Tuning a minibinder against quinolinate synthase

An isoleucine in a glycine-rich loop is the landmark of this site on bacterial quinolinate synthase, an enzyme of NAD biosynthesis. A 72-residue minibinder was placed against that loop and two nearby helices, then mutated. All structures and changes in binding described here were computed, and none was measured.

Target sequence: MLLQQQDIGSEYYSLDRKEIVERIAARKHELADNLLILCHHYQQQDLFQFADLTGDSLKLAKDAAAISDKEFLIFCGVHFMAESADILANVNQKVLLPHLHAGCPMADMATVGAVSQAYTELLSVGIMADEKDMVPVTYVNSSAAIKAFVGEREGSVCTSSNGEKVLKWALAKGEKVFFFPDEHLGRNSAAALGVPDEQVLLWRRGEILGGNSVADLRRAKILLWDGYCEVHMRFLPDHVRQWKLREPDIQIIAHPECPRDVVSIADQYGSTETIISAVRNSPSGSKWAIATEINLVERLKREHPDKDIHLLAPTSCQCTTMDCNQPVNLLWLLDNLAHGKVKNQITVEKKIAKSASLALEQMLAI

Starting binder sequence: QRILTSKEALEDVQELQEMIAEQTKRLADSRGDPKAFARNARFLDIQIRALARAQKRFPEAVPREIREGILR

The predicted pose of the binder on its target:
Amino acid sequence: MLLQQQDIGSEYYSLDRKEIVERIAARKHELADNLLILCHHYQQQDLFQFADLTGDSLKLAKDAAAISDKEFLIFCGVHFMAESADILANVNQKVLLPHLHAGCPMADMATVGAVSQAYTELLSVGIMADEKDMVPVTYVNSSAAIKAFVGEREGSVCTSSNGEKVLKWALAKGEKVFFFPDEHLGRNSAAALGVPDEQVLLWRRGEILGGNSVADLRRAKILLWDGYCEVHMRFLPDHVRQWKLREPDIQIIAHPECPRDVVSIADQYGSTETIISAVRNSPSGSKWAIATEINLVERLKREHPDKDIHLLAPTSCQCTTMDCNQPVNLLWLLDNLAHGKVKNQITVEKKIAKSASLALEQMLAI
Amino acid sequence: QRILTSKEALEDVQELQEMIAEQTKRLADSRGDPKAFARNARFLDIQIRALARAQKRFPEAVPREIREGILR
Repeated sequence: MLLQQQDIGSEYYSLDRKEIVERIAARKHELADNLLILCHHYQQQDLFQFADLTGDSLKLAKDAAAISDKEFLIFCGVHFMAESADILANVNQKVLLPHLHAGCPMADMATVGAVSQAYTELLSVGIMADEKDMVPVTYVNSSAAIKAFVGEREGSVCTSSNGEKVLKWALAKGEKVFFFPDEHLGRNSAAALGVPDEQVLLWRRGEILGGNSVADLRRAKILLWDGYCEVHMRFLPDHVRQWKLREPDIQIIAHPECPRDVVSIADQYGSTETIISAVRNSPSGSKWAIATEINLVERLKREHPDKDIHLLAPTSCQCTTMDCNQPVNLLWLLDNLAHGKVKNQITVEKKIAKSASLALEQMLAI
Repeated sequence: QRILTSKEALEDVQELQEMIAEQTKRLADSRGDPKAFARNARFLDIQIRALARAQKRFPEAVPREIREGILR
């Protein structure tokens, strides 16, 4: 279901960037007693500079909930992150998104309707006798509704930092694991656990049985939804090879949403937090080629002028839906708050939030 | 997607034919239970569509010599 974004008004588009930044700063100071601004690492610098808290989506949501005296949480990120923040928020906290169309196309590749249909198909051909035969695992980059689907079926959420641990748990719990929304985090996690490639099958959306024979489905241990991150798909093995030839001492670090054939030849892989820590803790003069979103890579360059930091790919890899959050959108939210008007609040329906919490709690218990 | 061997393609078709036969019986036996009947009809529809795909792949994916041996 698509959310409607209110037109913010033509007066905002007449402001230059310097005026916008100055007015955001002023409103933030005015509202500071009651407001936190949270920024994901992929947000542009003109928003990121105003963050009270930075990090990956789940970390931000948990950190913000621990600060119970702040009524308003502005989540500079995408819709699924704001949903997770609402699920974890205290009853007195309201989560706001600067632009309601800031989404994650990968998260949208697995809908509850499509995953439910996949379950029906697997039941119909005897791959499952009962839904309990399948352990669902959802990447945190998924809707609250998908997390609820997983929680109702005793599955778990995973992050880019614990995908292997959660997948190992799931394989011990049940005969088969269904991983969604994406192929690549799941495939990289399975490879790290030593699961043979022939036991990992791709579930292709829109194809009966995901395009697989019954015999192959019966033999498989892991089914992967065929979703992907558009940004991380732009990184290729040839990028890694060419960097190693030009700069033999360069360190290559990739996000695990990258294809397996990139991750397998990188020197390291990990979440945005892992990438940040690896660069921060490296010696002066260190050389890095980084396979993740350009706003993070450019921020690392800026923060570490003593290091030689490059985007892995020759062209920028920007998340266009993260970019829906512009400085004018943040200013608009703040101006409305200053006048007692709450805009773009993200709320998760209570039944969905309860079921989604089961999947999140399962991840924390692992 | 993985390309099936001719033996695997035949086994896929045969297994789905057996499932459809069993599911047809379950559908008939469930006529007194509207929820079970609807579920069994949905399962049968899925199995029939899976068989149609498997049969389409079978002629196109199987070499002529193997197809002729399979049909004896």

In the starting model, the binder's second helix lay across the target's Thr120 to Ser124 and Ile208, with binder residues Phe43 and Ile46 supplying nonpolar contact. Further along, Gln47, Arg53 and Arg57 hydrogen-bonded to the target's backbone. The binder's first helix and N-terminal loop reached the target's Ser213 and the helix after it, where binder Arg2 and Glu15 formed salt bridges with Asp216 and Arg218, respectively. Each new design was made from the best design so far and compared with it.

1. R2H/F43Y ranked far worse than the starting design. The model could not place this binder with confidence, so its new contacts were unknown. In the N-terminal loop, the binder's Arg2 had paired with the target's Asp216, which a shorter, mostly neutral histidine would do poorly. On the second helix, Phe43 had rested on the target's Thr120, Leu123 and Ser124, where tyrosine would need room for a hydroxyl. Either mutation could have been responsible, and both were dropped.

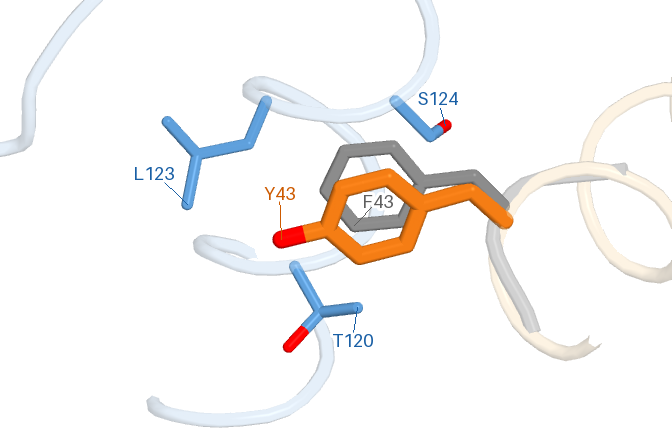
F43Y, laid onto the earlier design's pose, beside the target's Thr120, Leu123 and Ser124, with the old side chain gray, the new one orange and target residues blue. Throughout, dashed lines are the polar contacts of just the one model drawn; the discussion ignores those that don't recur across predictions.

2. E15Q left predicted binding about the same. On the binder's first helix, the salt bridge from Glu15 to the target's Arg218 became a hydrogen bond from Gln15. Elsewhere, binder Asp12 gained a hydrogen bond to the backbone of the target's Val214, while binder Met19 lost touch with that valine. The negative charge at position 15 seemed dispensable, perhaps because salt bridges near solvent often add little. The starting design remained the best so far.

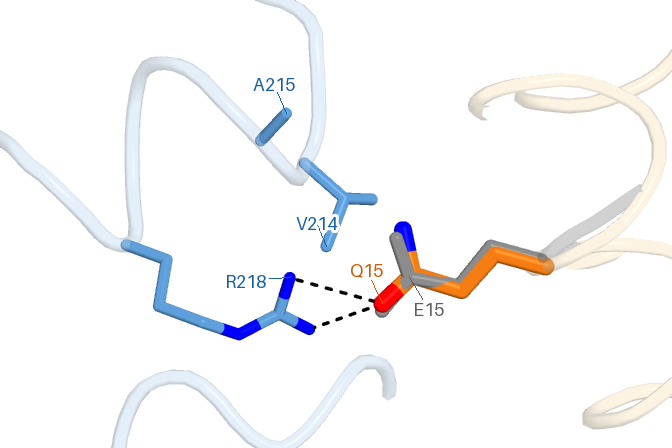
E15Q with the target's Val214, Ala215 and Arg218.

3. I46N/R49N was less likely to bind, by the model. On the binder's second helix, Ile46 had nestled among the target's Thr120, Glu121, Ser124 and Ile208, and Arg49 had also leaned on Ile208. The mutant took a different pose, with Asn46 hydrogen-bonding to the backbone of the target's Met128 and Ala129 and Asn49 finding no lasting partner. Short polar side chains were probably poor cover for Ile208, although the two effects could not be separated. Neither mutation was kept.

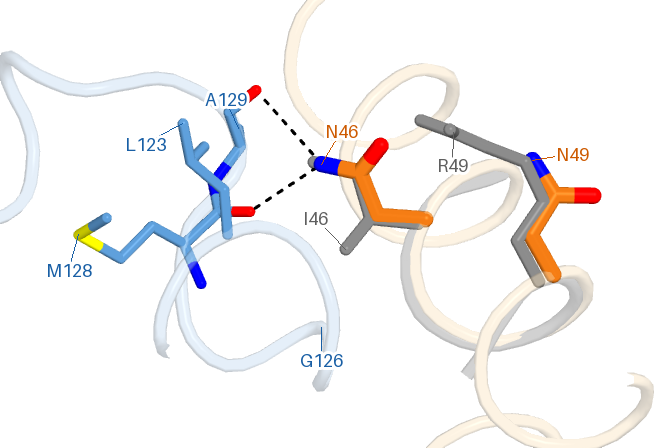
I46N/R49N, with the old binder laid onto the new pose, near the target's Leu123, Gly126, Met128 and Ala129.

4. F43L was predicted to be highly damaging. The binder's phenyl ring had spanned the target's Thr120, Leu123 and Ser124, and with leucine in its place no reliable arrangement of the complex emerged. Leucine is also hydrophobic, but it is smaller and lacks a flat face, which suggested that this patch depended on the size and shape of the ring. Phe43 stayed.

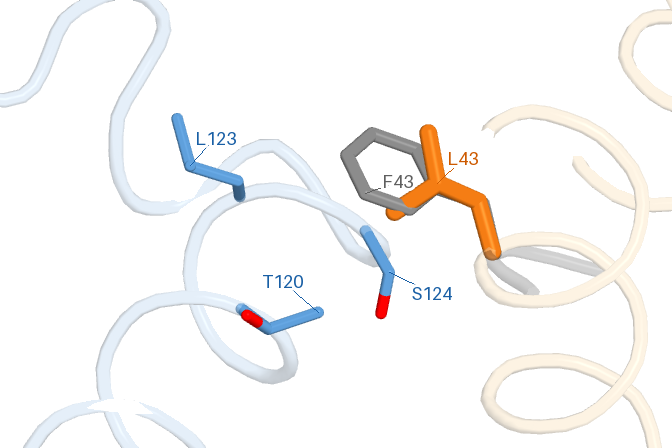
F43L with the target's Thr120, Leu123 and Ser124.

5. With F58Y, the modelled interface improved. Position 58, on the binder's second helix, made no persistent contact with the target as either phenylalanine or tyrosine. The gains appeared elsewhere: binder Asp12 hydrogen-bonded to the backbone of the target's Val214, and binder Ala50 met the target's Leu209. The added hydroxyl may have adjusted how the binder's helices sat, but direct contacts did not explain the result. This became the best design so far.

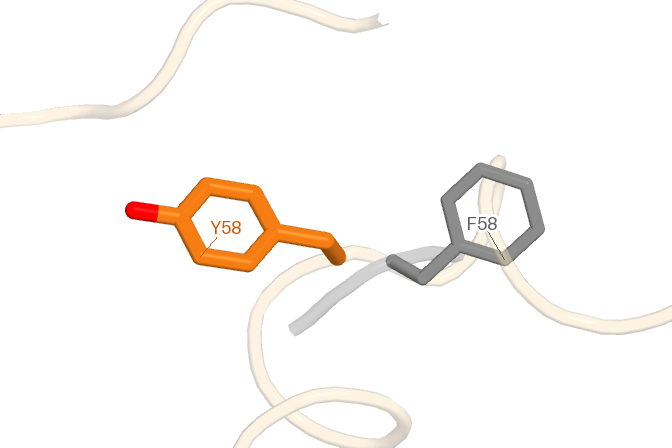
F58Y, with no target residue near enough to be drawn.

6. D12H was predicted to be tolerated, with no real gain or loss. On the binder's first helix, His12 preserved the aspartate's contact with the target's Ser213 and its hydrogen bond to the Val214 backbone, and added nonpolar contact with Val214. However, binder Arg53 lost its hydrogen bond to the target's Ile208 backbone and its contact with Gly211. These shifts may have cancelled out, and Asp12 was retained.

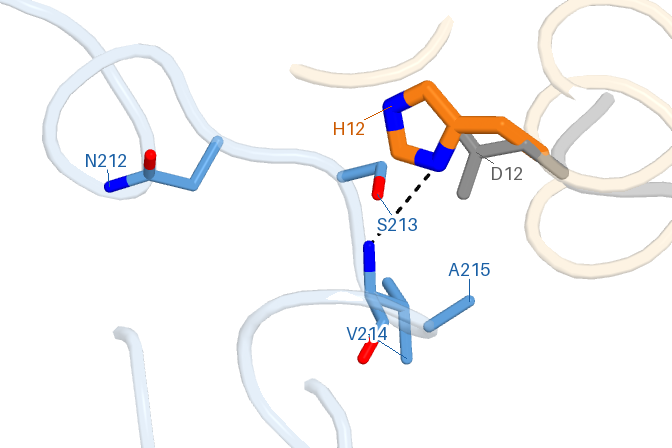
D12H with the target's Asn212, Ser213, Val214 and Ala215.

7. E15L was predicted to boost binding. The binder gave up its salt bridge to the target's Arg218, and Leu15 instead lay against both Arg218 and Val214. An arginine has a hydrocarbon stem as well as a charged tip, and next to a valine that stem can form a small greasy patch. Since neutral but polar glutamine had made no difference, the benefit probably came from covering this patch. Leu15 was carried forward alongside Tyr58.

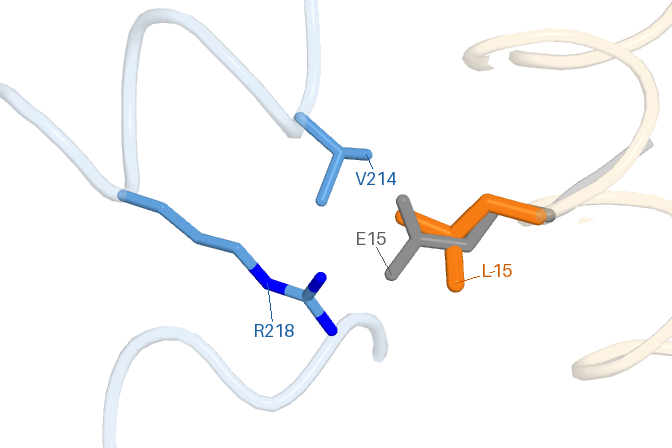
E15L with the target's Val214 and Arg218.

8. D12E/P59A ranked better than the best design so far. The binder's Glu12, one methylene longer than aspartate, kept the contact with the target's Ser213 and the hydrogen bond to the Val214 backbone, and now also rested against Val214. Position 59 stayed clear of the target before and after, though alanine generally suits a helix better than proline does. Binder Ala50 lost its contact with the target's Leu209. Longer reach, a steadier second helix or both could have accounted for the gain, and the two mutations were adopted together.

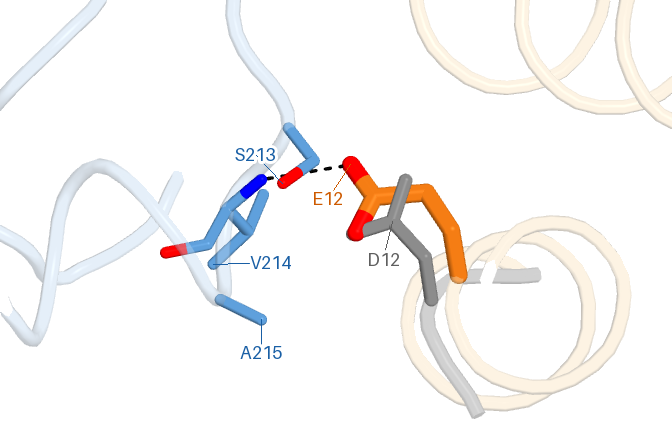
D12E with the target's Ser213, Val214 and Ala215.

9. R2M was predicted to diminish binding sharply. The binder's Arg2 had formed a salt bridge with the target's Asp216, despite lying close to the like charge of Arg219. Met2 still touched Asp216 but could not pair with its charge. Binder Gln1 also slipped off the target's Arg204, and a hydrogen bond gained between binder Arg42 and the target's Gln117 did not make up the difference. This salt bridge appeared to matter much more than the one at position 15, and Arg2 was kept.

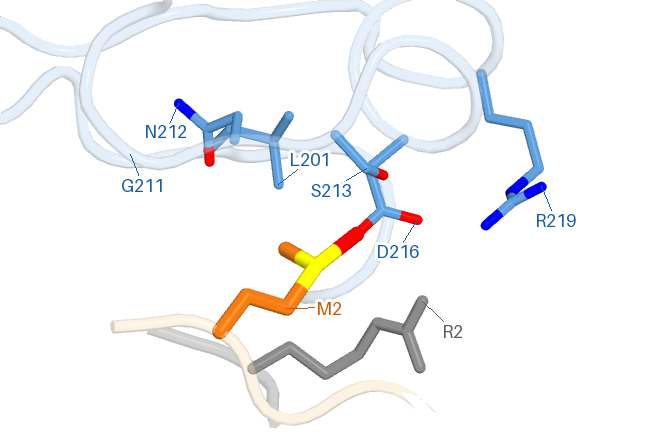
R2M with the target's Leu201, Gly211, Asn212, Ser213, Asp216 and Arg219.

10. Under L16V/A50P, the modelled interface deteriorated severely. The mutant had no dependable placement on the target. Both original binder residues had only grazed it, Leu16 at Val125 and Val214, and Ala50 at Ile208 and Leu209, so lost contacts seemed an insufficient explanation. Proline could have kinked the second helix in the middle of its binding face, and the smaller, branched valine could have loosened the first. The pair was discarded without either being tested alone.

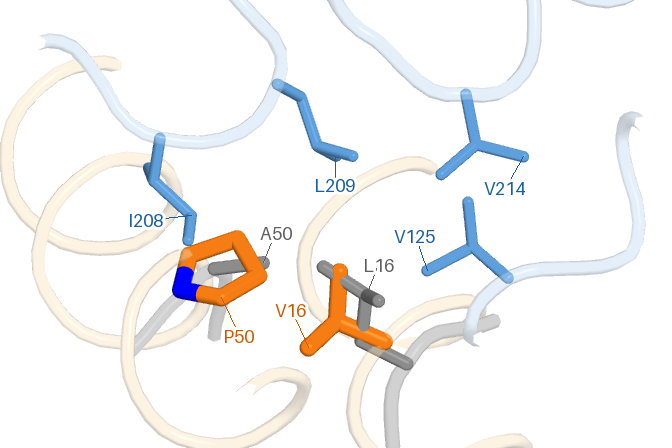
L16V/A50P, laid onto the earlier design's pose, with the target's Val125, Ile208, Leu209 and Val214.

11. Q1R made the binder far less likely to bind, by the model. At the binder's N-terminus, Gln1 had hydrogen-bonded to the backbone of the target's Leu202 and lain against Arg204. Arg1 still touched Arg204 and gained a salt bridge to the target's Glu207, but it lost the backbone bond and brought positive charge close to Arg204. Those costs apparently outweighed the new ion pair, so Gln1 remained.

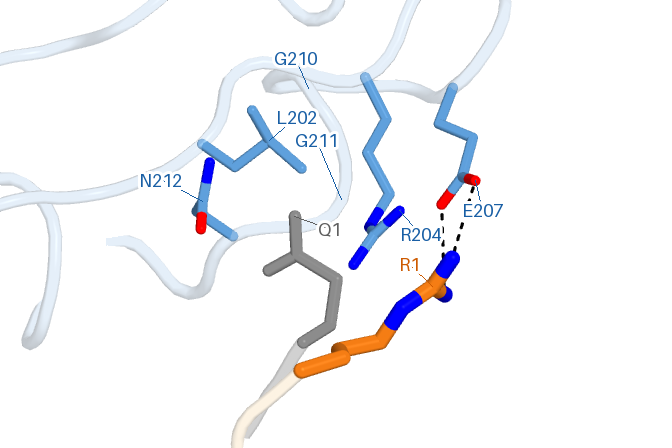
Q1R with the target's Leu202, Arg204, Glu207, Gly210, Gly211 and Asn212.

12. E12F ranked far worse. The binder's Glu12 had fitted against the target's Ser213 and Val214 while hydrogen-bonding to the Val214 backbone, and the model found no convincing fit for the mutant. A phenyl ring cannot make that hydrogen bond, which aspartate, histidine and glutamate had all managed, and it may also have been too bulky. The mutation was set aside.

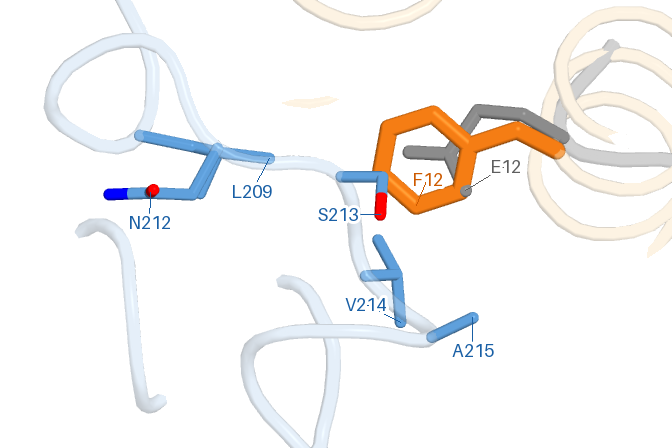
E12F, laid onto the earlier design's pose, with the target's Leu209, Asn212, Ser213, Val214 and Ala215.

13. E12D/M19I was predicted to weaken binding greatly. On the binder's first helix, Asp12 held the hydrogen bond to the target's Val214 backbone but lost the snug contact with that residue, while Ile19 touched the target's Val125 as methionine had. Contacts around them shifted: binder Leu15 moved from Val214 to Ala215, Leu16 met Val214, Leu4 left Ser213 and Arg49 left Ile208. Aspartate had served in earlier designs, so the branched isoleucine may have contributed by displacing the helix, but neither mutation was isolated. Both were rejected.

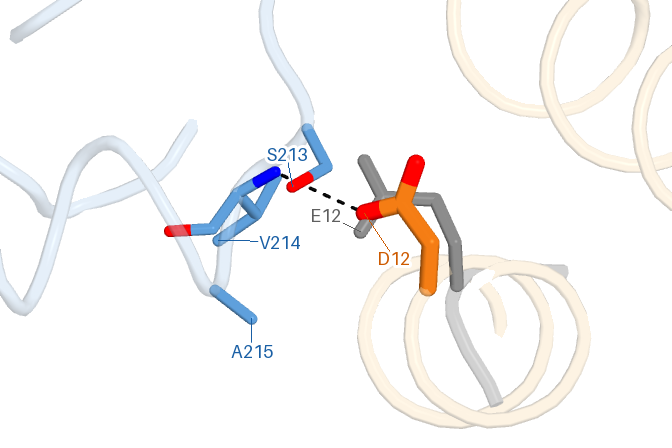
E12D with the target's Ser213, Val214 and Ala215.

14. E12Y was predicted to be very damaging. The model could not settle on a position for the binder once Glu12, with its contacts to the target's Ser213 and Val214, was replaced. Tyrosine can hydrogen-bond, but its hydroxyl sits at the far end of a large, rigid ring and was probably out of register with the Val214 backbone. Taken with phenylalanine and the tolerated histidine, this suggested a spot for a modestly sized polar group. Glu12 stayed.

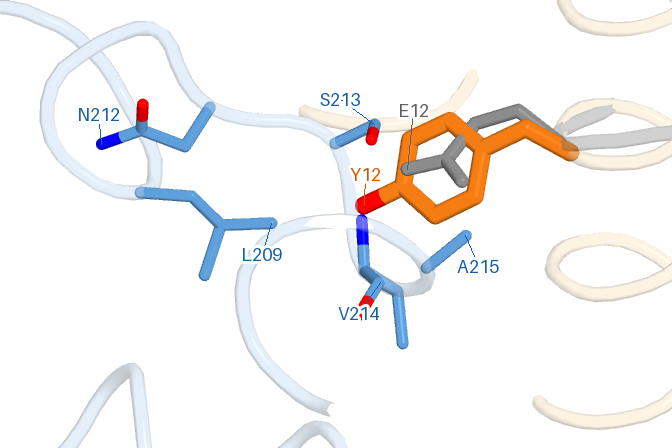
E12Y, laid onto the earlier design's pose, with the target's Leu209, Asn212, Ser213, Val214 and Ala215.

The best design overall was design 8, carrying D12E/E15L/F58Y/P59A. It ranked far better than the start, and its interface was predicted with confidence.

Final binder sequence: QRILTSKEALEEVQLLQEMIAEQTKRLADSRGDPKAFARNARFLDIQIRALARAQKRYAEAVPREIREGILR

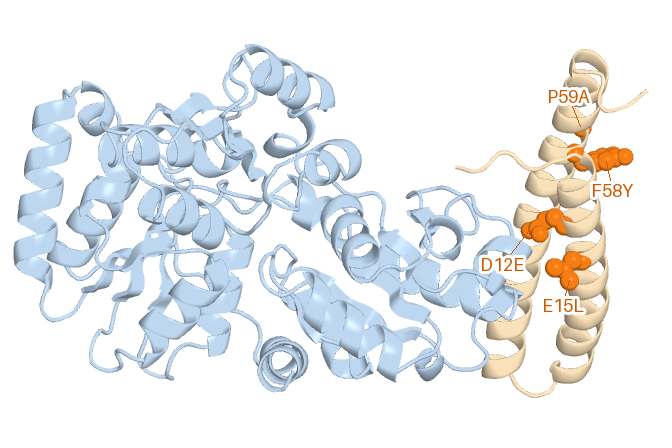
The whole final complex, with the target pale blue, the binder pale orange and the side chains that differ from the start as orange spheres.

Around the target's Thr120 to Ser124 and Ile208, the predictions favored phenylalanine at binder position 43 and, on evidence from a paired mutation, isoleucine at 46 with arginine at 49. Binder Gln47, Arg53 and Arg57 bonded to the target's backbone in both the starting and final models, but were never varied. Tyr58 and Ala59 belonged to the best design without touching the target, the latter tested only together with Glu12.

Around the target's Ser213 to Arg218, the predictions favored a positive charge at binder position 2 for Asp216, a polar side chain such as glutamate at 12 to meet the Val214 backbone, and a nonpolar leucine at 15 to cover Val214. Nearby, neutral glutamine at position 1 suited the target's Leu202 backbone and Arg204. The predictions disfavored arginine at 1, phenylalanine or tyrosine at 12, leucine at 43 and, less certainly, short polar residues at 46 and 49 or a proline midway along the second helix.